# Substitutions in a minibinder against a Rap1a immunity protein domain

The target was a Rap1a immunity protein domain-containing protein from Gammaproteobacteria.

Target sequence: MHKILFLLTIILLSQPVAIRAQESPQVLGYGVKGCDHYNHSYNGWQEGQGDHIAEYIHYRDWLTGLVTGLSLATGTDVLKGVDVKGAMRRIQLYCDEHPTDDFFTASMDLIRLLSNLK

Starting binder sequence: MKPLSKEEQELFIRGYRRFKEIREKAKNGDPEAIEEIKKNEGVDSFYFFLKDYLQSAGLSDEEIDRLLS

Modelled complex:
Amino acid sequence: MHKILFLLTIILLSQPVAIRAQESPQVLGYGVKGCDHYNHSYNGWQEGQGDHIAEYIHYRDWLTGLVTGLSLATGTDVLKGVDVKGAMRRIQLYCDEHPTDDFFTASMDLIRLLSNLK
Amino acid sequence: MKPLSKEEQELFIRGYRRFKEIREKAKNGDPEAIEEIKKNEGVDSFYFFLKDYLQSAGLSDEEIDRLLS
């Protein structure tokens, strides 16, 4: 139990150094994808474009995991009754205004707004 | 990816602890915990979120399996 706690903290503060001079690993979670990429997927999903539908679903599932983890942590629904589809729309609006942010940052902004997390 | 604040790190840690408690209770037959596990959208999504997060931090699949087992 304590090992993952400790590792999560250390990992968040120290990136793998193998390519530090060029970029941090941006790798495996959809939360690290940029707002411009997310909005492209969102708009294509709304238009029924097949490649974008699959990509939108990946973002949705990632957000569901984040929301579940934070709701377990707080004992409350961090979306305050807003469904995940509605959250995805609000994140799209945030990303229009913050195109250089990533999906994780946009998701946390919404969660902080709705749940009064700091 | 921006670094998490200290408060956000503590929330993820708390969420992980709660997730582990639910899995342990379900292994021991707790019906509420078993029902929570059956909600594939929530608990399964969070499990995969944690796995992806740890992989992005450079942990091997073997290390992750040990930590999340």

However plausible they seem, all structures and binding effects described here were computed rather than measured.

## 1. S45L

The first mutant replaced Ser45, in binder helix 3, with a larger, nonpolar leucine. The starting design, which served as the running best, had no reliable placement on the target, so the serine's partners were unknown. As a variant of that design, S45L was predicted to be a weaker binder. It also lacked a dependable pose, leaving the loss unexplained.

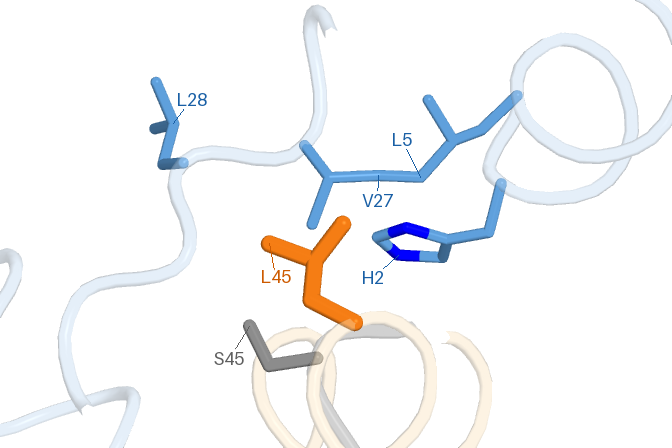
S45L near target Val27 and Leu28, with the old binder laid onto the new pose, the old side chain gray, the new one orange and target residues blue. Only one of the repeated predictions is pictured each time, with dashes for its possible hydrogen bonds; the description keeps to bonds found in a majority of the models.

## 2. L11I

Binder Leu11, in helix 1, had no assignable contacts and became isoleucine. In the presence of L11I, modelled binding appeared diminished, and the pose remained uncertain. Isoleucine branches nearer the backbone and generally suits helices less well, which may have contributed.

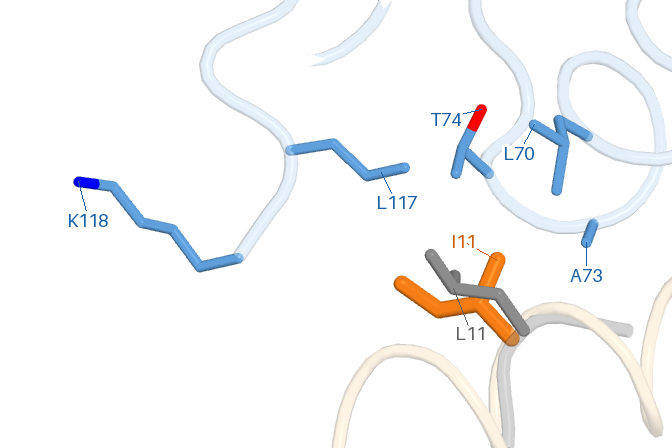
L11I with target Leu70, Ala73, Thr74 and Leu117.

## 3. F46S

Phe46 in binder helix 3, its partners likewise undefined, was exchanged for a small, polar serine. Carrying F46S, the binder was expected to bind worse than the running best. No trustworthy interface emerged, although losing a broad hydrophobic surface was a plausible cause.

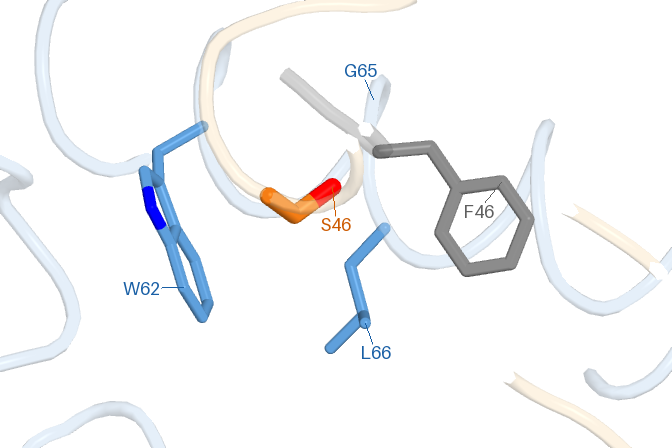
F46S near target Trp62, Gly65 and Leu66, with the old binder superimposed on the new pose.

## 4. F46A

The same binder phenylalanine was next trimmed to alanine. F46A was a predicted loss for binding, again without a settled pose. Since polar and nonpolar small residues both fared poorly, the missing ring seemed a likelier cause than serine's polarity.

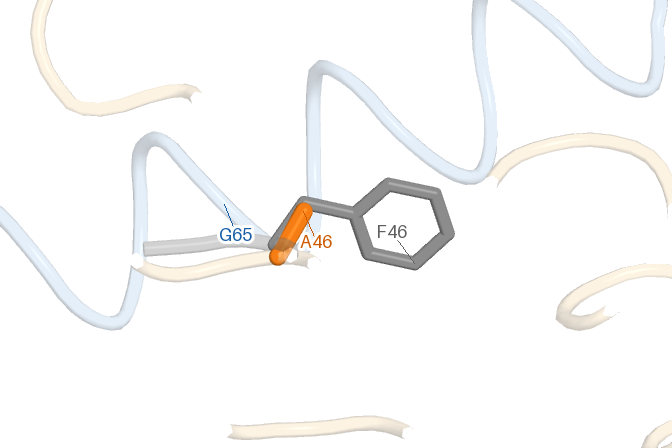
F46A beside target Gly65, with the old binder superimposed on the new pose.

## 5. V43N

Binder Val43, another helix 3 residue without established partners, became a polar asparagine. V43N appeared detrimental to computed binding. The mutant could not be placed reliably either, but reduced hydrophobicity may have mattered. The starting design remained the running best.

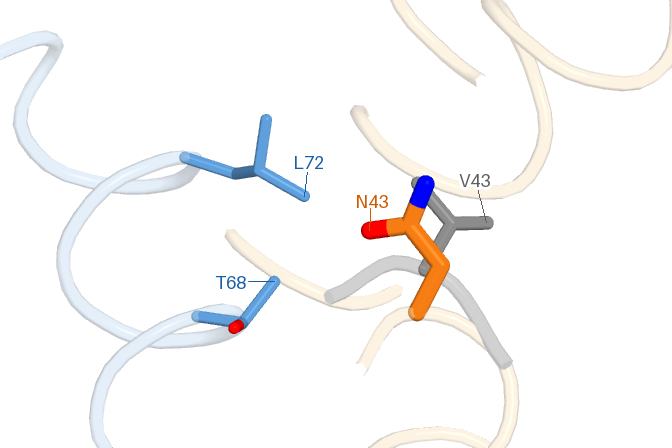
V43N with target Thr68 and Leu72.

## 6. K6E

This substitution reversed the charge of Lys6 in binder helix 1, whose position relative to the target was unresolved. As a variant of the running best, K6E was predicted to be a stronger binder, and it was carried forward. The complex now had a credible pose, yet Glu6 made no persistent contact with the target. The benefit may have been indirect, through overall charge or helix stability.

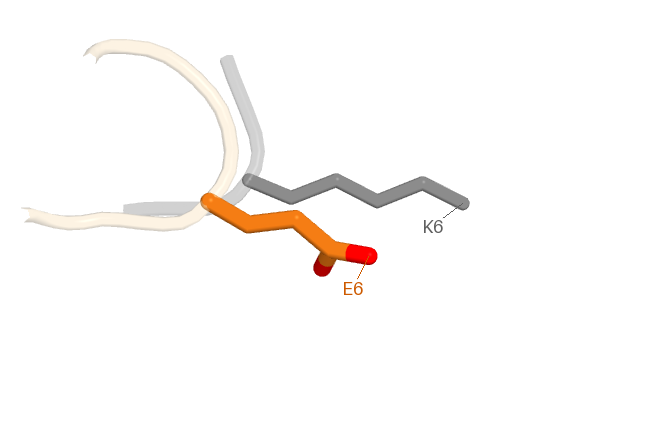
K6E with the old binder laid onto the new pose and no target residue near enough to draw.

## 7. F49Y/A57K

Two residues of binder helix 3 changed together. Phe49 had rested against target Trp62 and Leu66, while Ala57 had no regular partner. In the presence of F49Y/A57K, predicted binding appeared greatly diminished, and the defined pose was lost. Burying a hydroxyl in a hydrophobic patch could have been costly, as could the added charge, but the two effects were not separated.

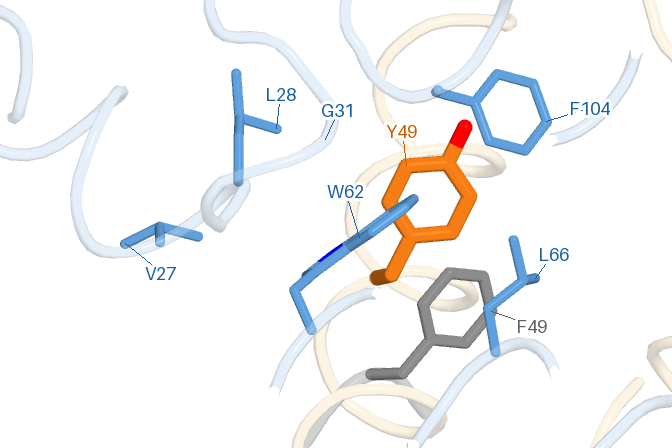
F49Y among target Val27, Leu28, Trp62, Leu66 and Phe104.

## 8. V43F/A57M

Two hydrophobic side chains in binder helix 3 were enlarged. Val43 had only grazed target Thr68, and Ala57 had made no lasting contact. Carrying V43F/A57M, the binder was predicted to bind far better than the running best, and both substitutions were kept.

Phe43 packed against target Leu72, and Met57 reached target Pro25. The pose shifted, and binder Lys2 gained a hydrogen bond to target Thr105. Better nonpolar packing at two widely spaced points on the helix probably helped, though neither substitution could be credited alone.

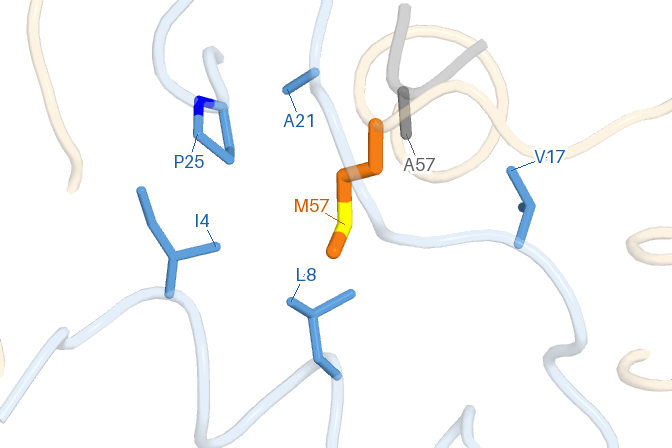
A57M with target Ile4, Leu8, Val17, Ala21 and Pro25.

## 9. M1Q/I13L

Met1, in the binder's opening loop, had lain against target Gln26, and Ile13, in helix 1, against target Leu7. M1Q/I13L was a computed gain for binding and became the running best. Gln1 contacted target Gln26 and Val32, while Leu13 switched to target Leu5 and Leu8. A polar chain end or leucine's fit among other leucines might have helped, but their shares were unknown.

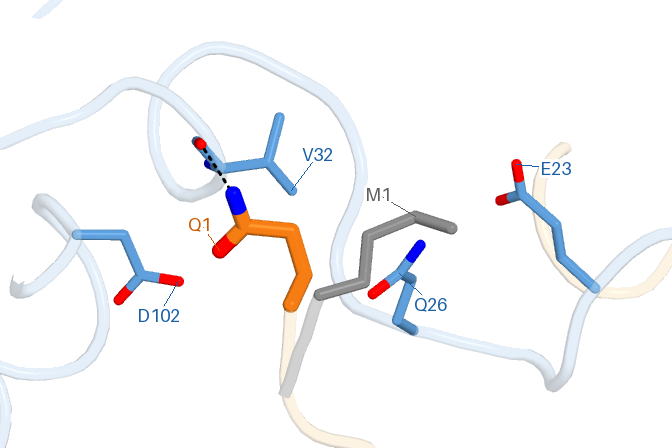
M1Q with target Glu23, Gln26, Val32 and Asp102.

## 10. R66E

Arg66 in binder helix 4, which had no stable target contact, became glutamate. R66E appeared inconsequential for predicted binding and was not kept. Glu66 met target Ile4, and binder Leu13 picked up target Leu12. A charged side chain presumably gained little from lying against isoleucine.

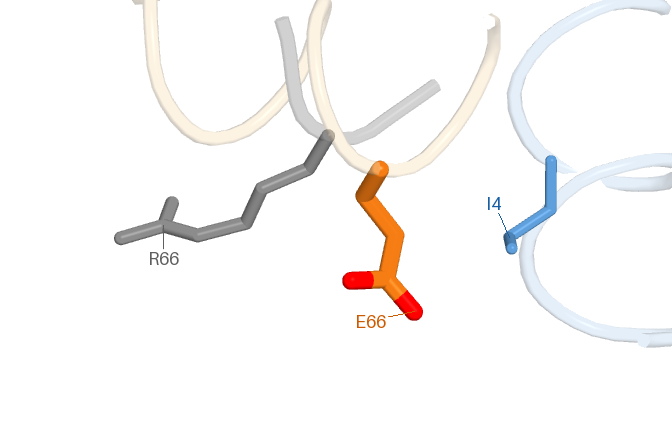
R66E beside target Ile4.

## 11. L54F

Leu54 in binder helix 3 had just brushed target Leu8. As a variant of the running best, L54F was a stronger binder in the prediction, and it was retained.

Phe54 itself had no consistent target partner. Elsewhere, binder Gln1 gained a hydrogen bond to the backbone of target Val27, and binder Ser56 settled against target Gln26. Binder Leu4 lost its packing with target Val27, and the backbone of binder Gly42 lost a hydrogen bond to target Thr68. The ring may have acted indirectly, by adjusting how the binder sat.

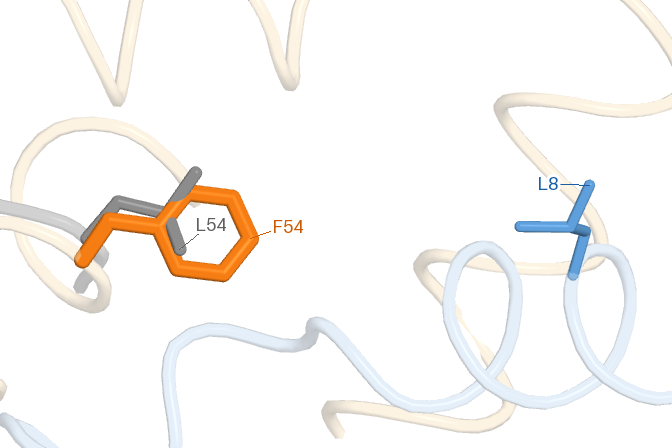
L54F with target Leu8.

## 12. G58K

Gly58, in the loop after binder helix 3, had made glancing contact with target Arg20. In the presence of G58K, modelled binding appeared essentially unaffected, so glycine stayed. Lys58 only skimmed target Glu23, and the backbone hydrogen bond between binder Leu4 and target Pro25 disappeared. The opposite charges apparently formed no useful salt bridge.

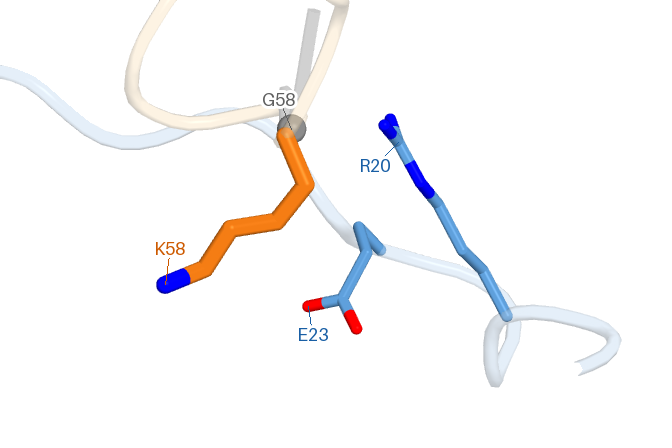
G58K with target Arg20 and Glu23.

## 13. Y53F

Tyr53 in binder helix 3, which leaned on target Pro25, had its hydroxyl removed. Carrying Y53F, the binder was expected to bind much like the running best, which remained in place. Phe53 preserved the proline contact, suggesting that the hydroxyl was dispensable. Binder Ser56 also reached that proline, while binder Gln1 lost its contacts with target Val27 and Val32.

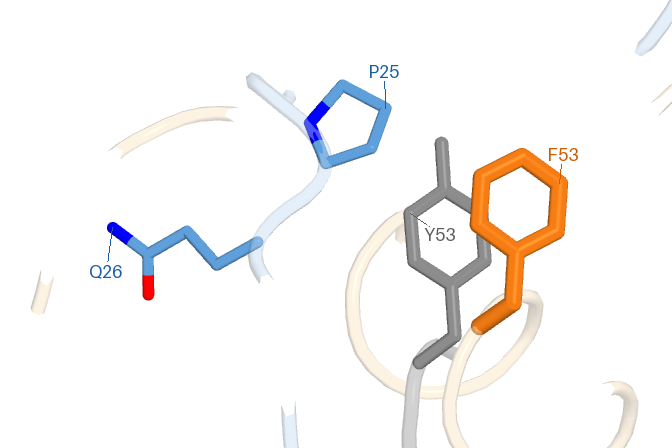
Y53F with target Pro25 and Gln26.

## 14. R14W

Arg14 in binder helix 1 had packed against target Ala73. R14W was roughly binding-neutral in the prediction and was set aside. Trp14 met the same alanine, whose methyl group probably offered little extra surface to a large ring. Binder Phe12 gained target Val27, but binder Gln1 lost its packing with target Gln26, and binder Leu4 its backbone hydrogen bond to target Pro25.

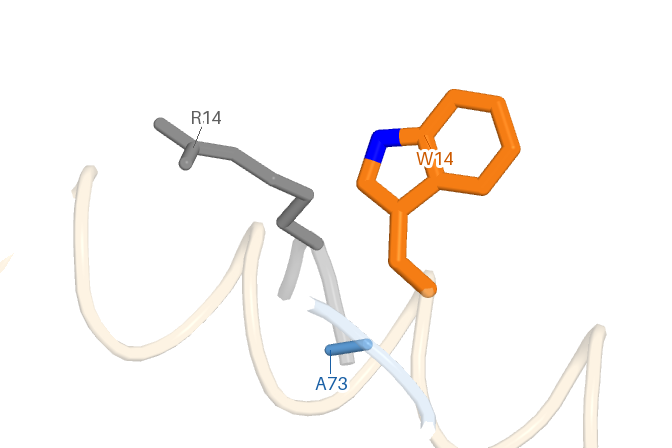
R14W beside target Ala73.

## 15. R18Y/Y53I

Binder Arg18, in helix 1, had contacted target Leu72, and binder Tyr53 had covered target Pro25. R18Y/Y53I appeared inconsequential for computed binding and was not adopted.

Tyr18 kept the leucine contact, whereas Ile53 only grazed target Pro25, Gln26 and Val27. Binder Leu13 and Met57 both gained target Phe6, while binder Phe19 lost target Leu72 and binder Gln1 lost its hydrogen bond to target Val27. Gains and losses may have cancelled.

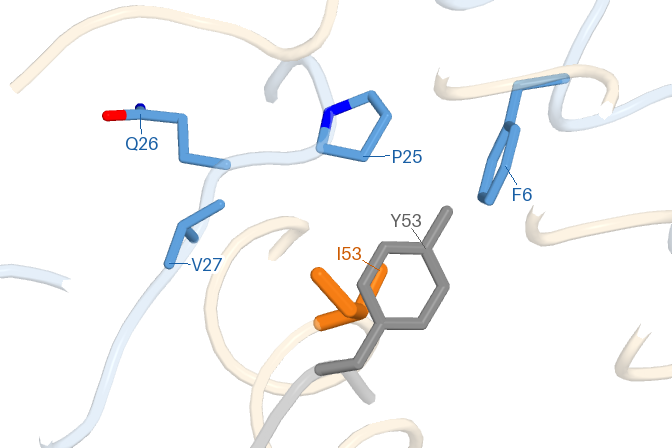
Y53I with target Phe6, Pro25, Gln26 and Val27.

## 16. D52F/S56M

Asp52 and Ser56, in binder helix 3, had both touched target Leu28. The serine had also packed against target Gln26 and hydrogen-bonded to its backbone. As a variant of the running best, D52F/S56M was predicted to be a weaker binder and was dropped.

Phe52 still rested on target Leu28, but Met56 scarcely reached it and lacked the hydrogen bond. Binder Gln1 also lost contacts with target Gln26, Val27 and Val32. A small hydroxyl probably suited this stretch of backbone better than a long thioether, although D52F could have contributed.

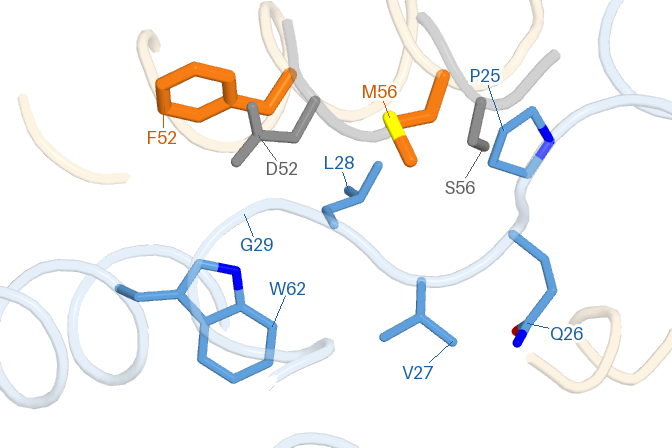
D52F/S56M with target Pro25 through Gly29 and Trp62.

## 17. Q1T

Binder Gln1 had packed against target Gln26 and Val32, with hydrogen bonds to Gln26 and the backbone of target Val27. In the presence of Q1T, predicted binding appeared largely unaffected, and glutamine stayed. The shorter Thr1 merely brushed target Gln26, while binder Gly42 regained its backbone hydrogen bond to target Thr68. Either that compensated, or the contacts at the chain end were worth little.

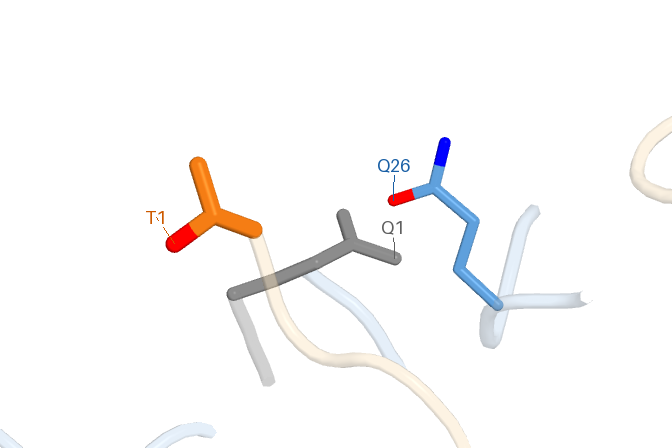
Q1T beside target Gln26, with the old binder superimposed on the new pose.

## 18. Q9V/M57V

Binder Gln9, in helix 1, and Met57, in helix 3, had both pressed against target Pro25. Q9V/M57V was a predicted loss for binding and was discarded. Val9 hardly reached the proline, although Val57 kept that contact. Binder Ser56 lost its packing with target Gln26, while binder Leu4 and Gly42 recovered contacts with target Val27 and Thr68, respectively. Valine's short reach or modest helix preference may have hurt at either position.

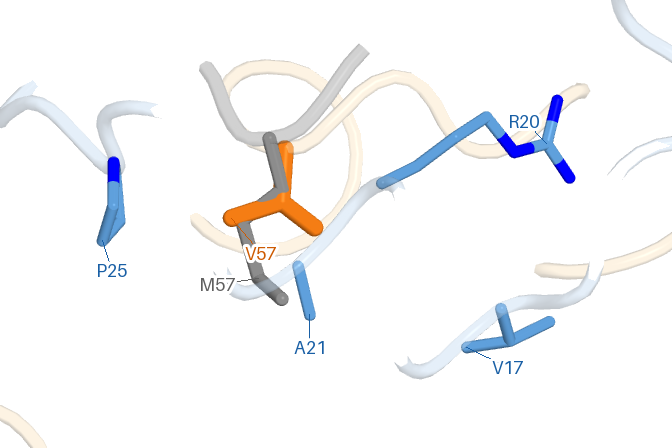
M57V with target Val17, Arg20, Ala21 and Pro25.

## What this target wants from a binder

The best design overall was mutant 11, which carried M1Q/K6E/I13L/V43F/L54F/A57M. It was predicted to bind far better than the start, with a well-defined interface.

Final sequence: QKPLSEEEQELFLRGYRRFKEIREKAKNGDPEAIEEIKKNEGFDSFYFFLKDYFQSMGLSDEEIDRLLS

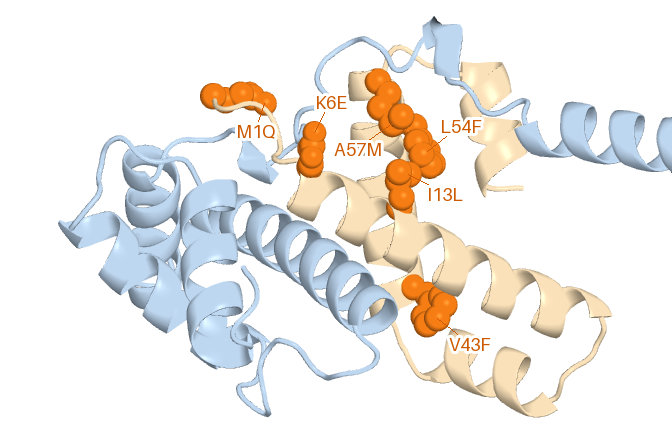
The final complex, with the target pale blue, the binder pale orange and side chains that differ from the start as orange spheres.

The predictions favored large hydrophobic side chains against the target helix spanning Asp61 to Thr74. Binder Phe49 covered target Trp62, Gly65 and Leu66, and binder Phe46 lay over target Gly65, Thr68, Gly69 and Leu72, where the glycines probably left room for a ring. Binder Phe19 and Phe43 also met target Leu72, while binder Leu11 and Phe12 shared target Leu70. Nearby, binder Glu8 formed a salt bridge with target Arg112, though its value was untested.

At the target loop from Pro25 to Leu28, the predictions favored packing combined with hydrogen bonds to the backbone. Binder Gln9, Tyr53 and Met57 surrounded the proline, while the binder's Leu4 backbone and small, polar Ser56 supplied hydrogen bonds. Binder Glu6 and Phe54 were also favored despite lacking steady contacts, whereas positions 1, 14, 18, 53, 58 and 66 tolerated change.

The predictions argued against small residues at binder position 46, asparagine at 43, isoleucine at 11 and leucine at 45, where the final serine hydrogen-bonded to the backbone of target Asp61. These were all tested before a reliable pose existed. F49Y/A57K, D52F/S56M and Q9V/M57V were disfavored as pairs, the first most strongly.